Q: The target is a B3/B4 tRNA-binding domain-containing protein from Desulfovibrionaceae: MSALNVTIDPSIKGAWPEARLGCFIYTADVRAREDSLWTCLENEVAPYLKTMLETTPLAQIPNLAESRKAYKAFGKDPGRFRVSSESLYRRVRQGKALYQINSVVDANNLVSLETGFSLGSYDTARIGADIVFRLGKAGEVYPGIGKDDIALENMPLLADGEGAFGSPTSDSTRAMITQETRSCLTVVFSFSARSKLEEALALTVKRFGQYANPSHAESFIIE

The starting design is an 82-residue minibinder: NEERIRRLRARLRALIKAEAIVFDAYERAEAEGEGMEEIAEALSKLGLRIEAQIDSTTEQLGELPGVPESLRDDMLPADYLN

In silico complex, binder last:
């Protein structure tokens, strides 16, 4: 497994000193579904969140609130460019079923719902070893998974030598997880205190261990 | 239908701005603490109502022909309102 070199660009740290990444690198046997994961999500996590969100605005969920403030500090309108954890919370509050995609993506989304952090999962065979978390440039775009092109200006994003491939808002199709994927990187995008990220990364390792059958696993925090 | 889409998009933009203003006011009331509990609670309830109207407005847009499919999934498209 190739070593990854992950860094945070000074422009991000200058605008939001608490910006950090929780990184989890692993080999996975990606399955089209994992029934035990789906049962946990549908019978435990989603109902709990739906009930809580009846009386708590999304804007007051701590990790969503911090993500919105960070986006504003970067110059990206958080009301128009929602982080993925907020989009998941909105869908759960509305009583809509989540999309069952595959064992890795579903574990990613389960942790995102449990923590309020946005997570991204990427096929490392499709990305370079030198990865930077930086702000998107004027005119920068990539095609969204199942969506139109996404405007990246001032968006915090992950990029390699070939350009941007993921962000807390959405991911490019280039590095998407498929059933052919073996080598994976899962990133927890954090704009909150380090201790909250430590807990979320520990939960990520735990949930992926339960549901995604990882091997050769390693985790670390970038600040 | 174009005029209705235009009005709903404008309403959605206004609601998003209102949500941000109400949340900022809520945080200020919470930071003040004792003596502001009723104001913070009122702002929290207003925030819930604004979020419900964002949801309703998004759903109405998703029911109209010619609107992006991502809005029909009740997810706000990243650049739909630009």
């Amino acid at each position: 497994m190739s070593a990854l070199n992950v860094t945070i660009d000074p422009s991000i740290k200058g605008a939001w000193p608490e910006a950090r990444l929780g990184c989890f690198i692993y080999t996975a046997d990606v399955r089209a579904r994992e029934d035990s994961l789906w049962t946990c999500l549908e019978n435990e996590v989603a109902p709990y969140l739906k009930t809580m969100l009846e009386t708590t605005p999304l804007a007051q969920i701590p990790n969503l609130a911090e993500s919105r403030k960070a986006y504003k500090a970067f110059g990206k309108d958080p009301g128009r460019f929602r982080v993925s954890s907020e989009s998941l919370y909105r869908r759960v509050r509305q009583g809509k079923a989540l999309y069952q995609i595959n064992s890795v993506v579903d574990a990613n989304n389960l942790v995102s719902l449990e923590t309020g952090f946005s997570l991204g999962s990427y096929d490392t065979a499709r990305i370079g070893a030198d990865i930077v978390f930086r702000l998107g440039k004027a005119g920068e775009v990539y095609p969204g998974i199942g969506k139109d092109d996404i405007a990246l200006e001032n968006m915090p994003l992950l990029a390699d030598g070939e350009g941007a491939f993921g962000s807390p808002t959405s991911d490019s199709t280039r590095a998407m997880i498929t059933q052919e994927t073996r080598s994976c990187l899962t990133v927890v995008f954090s704009f909150s205190a380090r201790s909250k990220l430590e807990e979320a990364l520990a939960l990520t390792v735990k949930r992926f261990g339960q549901y995604a059958n990882p091997s050769h696993a390693e985790s670390f925090i970038i600040e | 239908n174009e005029e209705r889409i235009r009005r709903l998009r404008a309403r959605l933009r206004a609601l998003i701005k209102a949500e941000a203003i109400v949340f900022d006011a809520y945080e200020r009331a919470e930071a003040e603490g004792e003596g502001m509990e009723e104001i913070a609670e009122a702002l929290s309830k207003l925030g819930l109502r604004i979020e419900a109207q964002i949801d309703s407005t998004t759903e109405q847009l998703g029911e109209l022909p010619g609107v992006p499919e991502s809005l029909r999934d009740d997810m706000l498209p990243a650049d739909y309102l630009n």

How does it sit?

A: Every structure and outcome here is predicted, not measured. On the binder's first helix, F23 rests against target A59, Q60, A65 and K69, while E19 and E27 pair with target R68 and K69. On its second, E51 and D55 engage target arginines. Near its tail, A78 and L81 meet target F81 and R80.

Q: The first round is L48M+R72W. Binder L48 lies against target T55, T56 and P57, while R72 has no steady partner. How does binding shift, if at all?

A: The prediction shifts downward, so the start remains the current lead. The binder moves, M48 loses target T55, and W72 finds no partner. Leucine may fit better, but either replacement could be responsible.

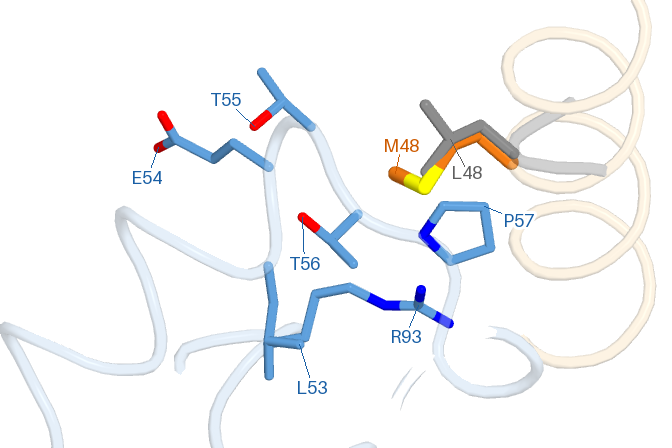
L48M near target T55, T56 and P57, with the old side chain gray, the new one orange and target residues blue. Each close-up shows one of several predicted models, with close polar atoms joined by dashes; the text follows the consensus of the predictions, so the two can differ.

Q: Binder E51 hydrogen-bonds to the backbone of target L58 and A59 and pairs with R93; binder N82 grazes target R80. What's the likely effect of E51M+N82S?

A: A predicted loss in binding. The binder sits differently, with M51 against target R91 and Y99 and S82 free. Methionine cannot reproduce glutamate's polar network, a plausible cause, though the replacements aren't separated.

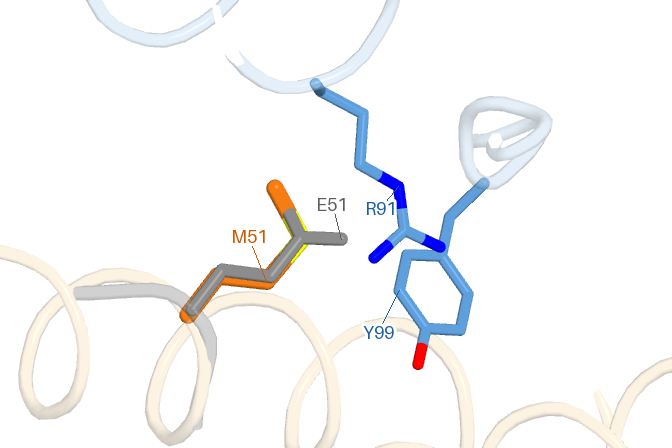
E51M near target R91 and Y99, with the old binder laid onto the new pose.

Q: Binder E19 forms a salt bridge with target R68. Is E19K an upgrade?

A: No, a large predicted downgrade. No reliable placement emerges, so the new contacts are unknown. Lysine facing arginine probably turns attraction into repulsion.

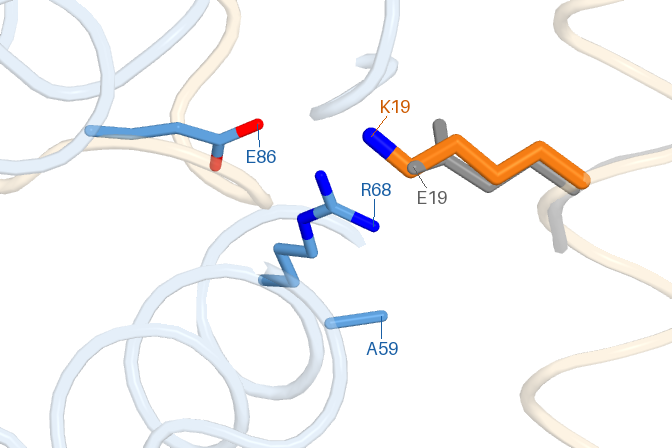
E19K laid onto the earlier pose, near target A59, R68 and E86.

Q: On the binder's second helix, S44 hydrogen-bonds to target Q60, and I54 brushes target R82 and R90. Does S44G+I54L shift binding?

A: Not appreciably, as modelled. Both new residues make only glancing contact and the hydrogen bond goes. The binder resettles, its D55 losing a salt bridge to target R90 while its D24 gains one to target K72, perhaps an even trade.

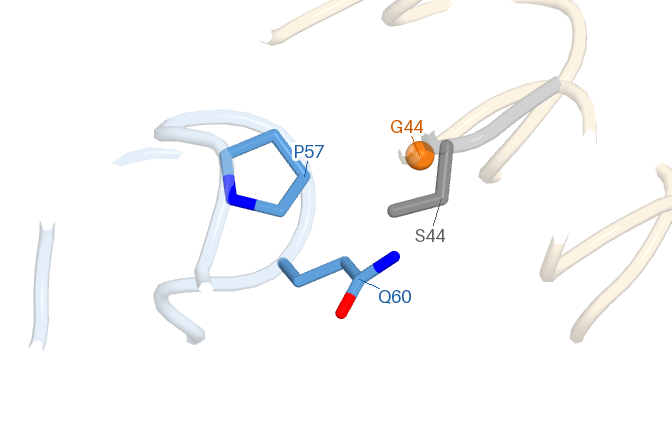
S44G near target P57 and Q60.

Q: Binder L76, in a loop, just reaches target R80 and R82. What should L76N do?

A: A gain in binding is predicted, making this the current lead. N76 nestles against target F81 and R82 and hydrogen-bonds to the R82 backbone. The pose adjusts, bringing binder P77 against target R80. The amide probably secures the loop through a bond that leucine's side chain cannot make.

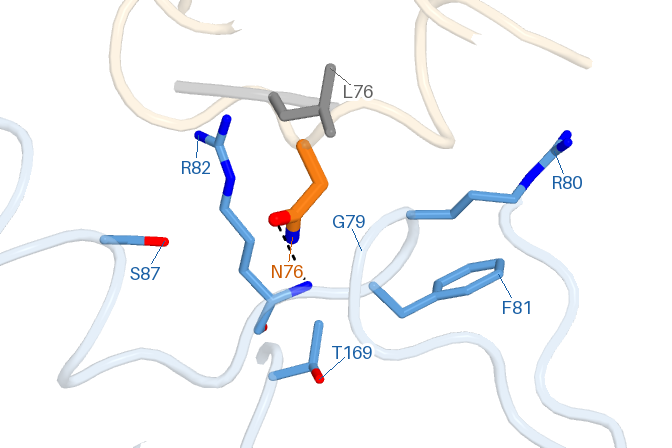
L76N near target R80, F81 and R82.

Q: The binder's terminal N82 now has no lasting contact. Is N82D an upgrade?

A: No, more of a sidegrade in the prediction. D82 forms a salt bridge with target R80, but binder N76 loses some contact with target R82. A charge pair on a mobile chain end may be worth little.

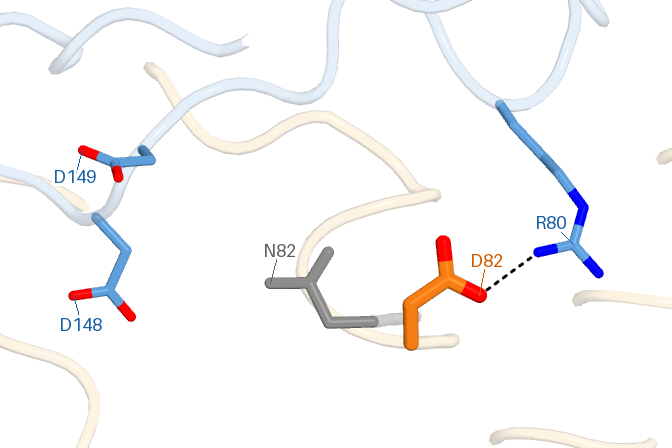
N82D near target R80, D148 and D149.

Q: Binder L48 touches target T55 and P57, and L71, on the third helix, skims target I145. How does binding shift with L48N+L71K?

A: Downward, as computed. N48 keeps target P57 and hydrogen-bonds to the T55 backbone, while K71 has no steady contact. Losing nonpolar surface at either position may outweigh the new bond.

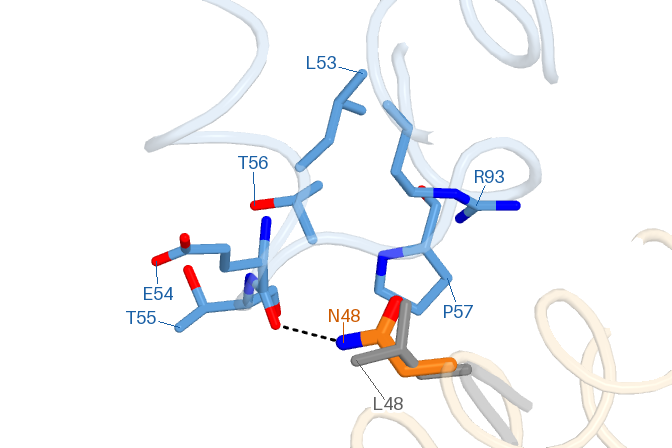
L48N near target T55 and P57.

Q: Binder P77, on the fourth helix, leans on target R80 and R82. What's the likely effect of P77E?

A: A loss in binding is expected. E77 only grazes target K147, and binder D73 loses its salt bridges to target R91 and K96. Proline's rigid ring may hold this whole stretch in place.

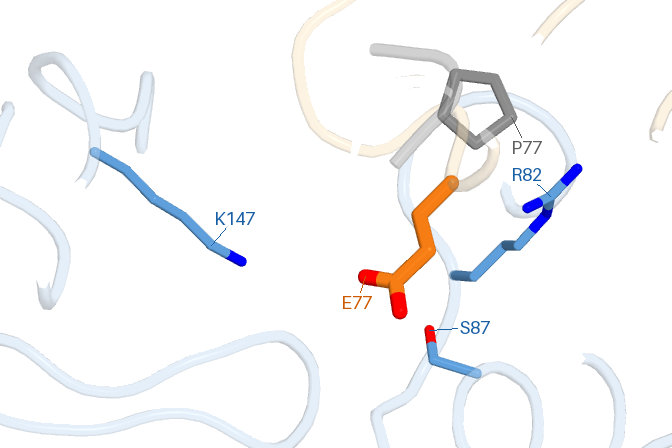
P77E near target R82, S87 and K147, with the old binder laid onto the new pose.

Q: Binder S56, on the second helix, has no steady target partner. Is S56A an upgrade?

A: It is a predicted sidegrade. Alanine finds no partner either, which probably explains it, although binder N76 slips off target F81.

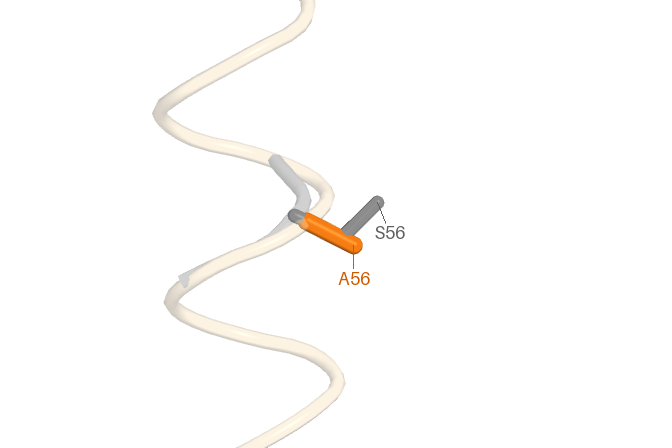
S56A, with no target residue close enough to draw.

Q: Binder D24, on the first helix, also lacks a lasting contact in the current lead. Does D24S shift binding?

A: Predicted binding stays about level. S24 is likewise unengaged, so little seems to be at stake, even though binder N76 again leaves target F81.

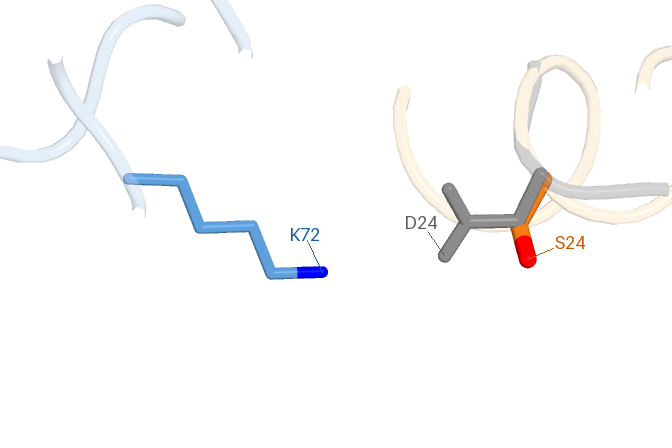
D24S near target K72.

Q: Binder R49, on the second helix, makes no consistent target contact. What should we expect from R49K?

A: No real change in modelled binding. Lysine keeps the charge and stays unengaged. Binder D55 and D74 pick up contacts with target Q94 and Y99, without evident benefit.

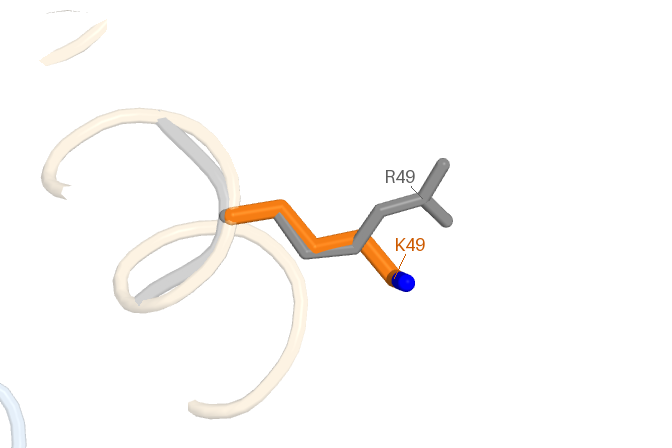
R49K, with no target residue within drawing distance.

Q: Binder E27 lies against target K69 and pairs with its charge. Is E27F an upgrade?

A: No, it computes as a sidegrade. F27 spreads across target Q60, A65 and K69, and the ring's broader contact may make up for the lost salt bridge.

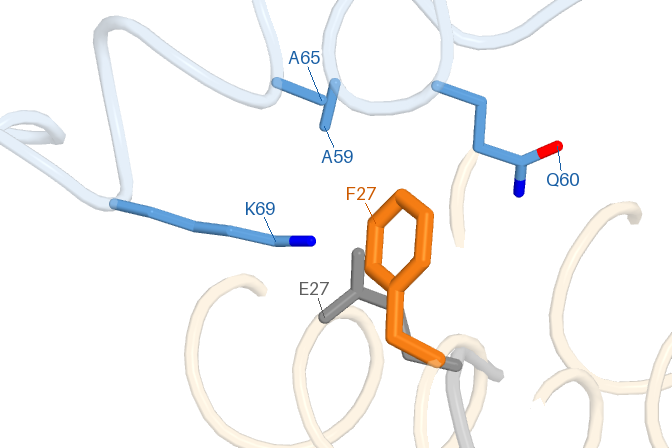
E27F near target A59, Q60, A65 and K69.

Q: Binder E19 now pairs with target R68 and R90 but sits near the like-charged E86. Binder T58, on the second helix, brushes target R82. How does E19Q+T58M shift binding?

A: Upward in the prediction, so both join L76N in the current lead. Q19 lightly touches target R68 and G79, and M58 only skims target R82. Binder F23 and D55 settle against target R68 and R90. Neutral glutamine may relieve repulsion from target E86 without setting a positive charge against the arginines, but neither replacement can be credited alone.

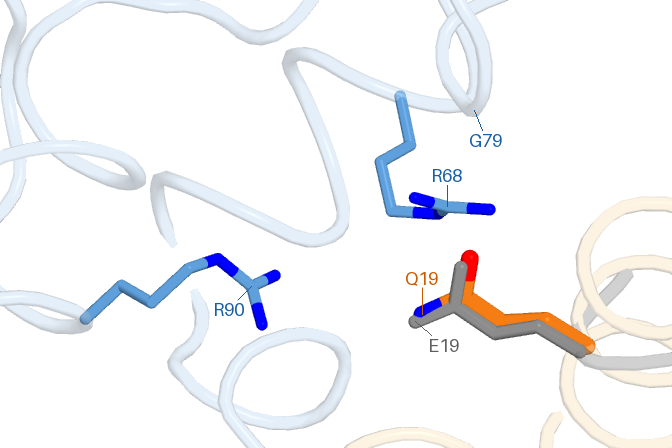
E19Q near target R68, G79 and R90.

Q: Binder I54 makes glancing contact with target R82. What's the likely effect of I54N?

A: Little predicted change, so the current lead stands. N54 hydrogen-bonds to target R82 and other hydrogen bonds appear, but binder F23 and D55 lose their recently gained contacts. The changes may cancel.

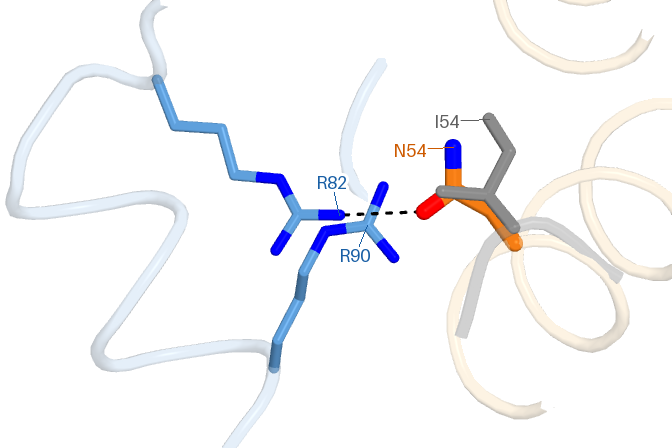
I54N near target R82 and R90.

Q: Binder E27 pairs with target K69, and P77 rests on target R80 and R82. Is E27L+P77W an upgrade?

A: No, a steep predicted downgrade. L27 still touches target K69, but the pose moves, W77 hardly reaches target R80, and binder A78 loses its backbone hydrogen bond to that residue. Since position 27 tolerates phenylalanine and P77E also does worse, losing proline is the likelier cause.

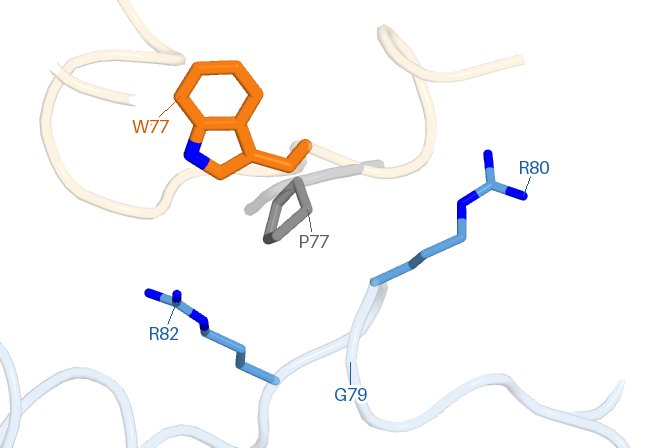
P77W near target G79, R80 and R82.

Q: Which design comes out best overall?

A: The one carrying E19Q+T58M+L76N, predicted to be far better than the start, with a confidently modelled interface: NEERIRRLRARLRALIKAQAIVFDAYERAEAEGEGMEEIAEALSKLGLRIEAQIDSTMEQLGELPGVPESLRDDMNPADYLN

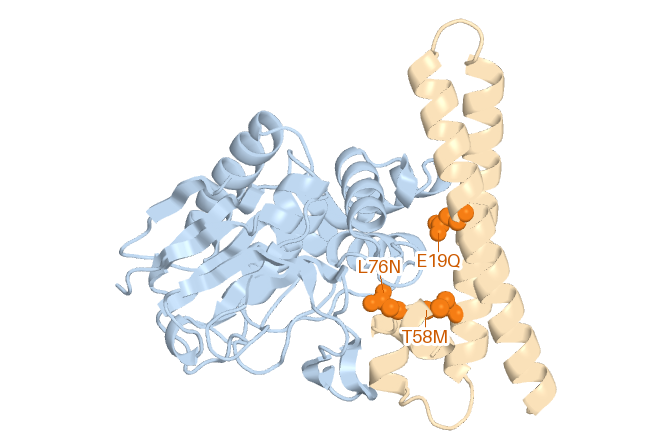
The final complex, with the target pale blue, the binder pale orange and side chains that differ from the start as orange spheres.

Q: What does this target want from a binder?

A: The predictions favor acidic side chains facing its many basic ones: binder E51 at target R93 and the L58 and A59 backbone, D55 at target R90 and R93, and D73 at target R91 and K96. They also favor nonpolar contact, with binder F23 over target A59 and A65 and L48 against target P57. Of these binder positions, 23, 55 and 73 are never varied, and 48 and 51 change only in paired replacements.

Along target R80 to R82, they favor backbone hydrogen bonds and a firm shape, supplied by binder N76, P77 and A78. At binder position 19, amid mixed charges, neutral glutamine does well, at least alongside M58. Binder positions 24, 27, 49, 54, 56 and 82 tolerate the single replacements tried.

The predictions argue against lysine at 19, replacing P77, or giving up E51's polar network, and against assuming that any extra salt bridge or hydrogen bond will help.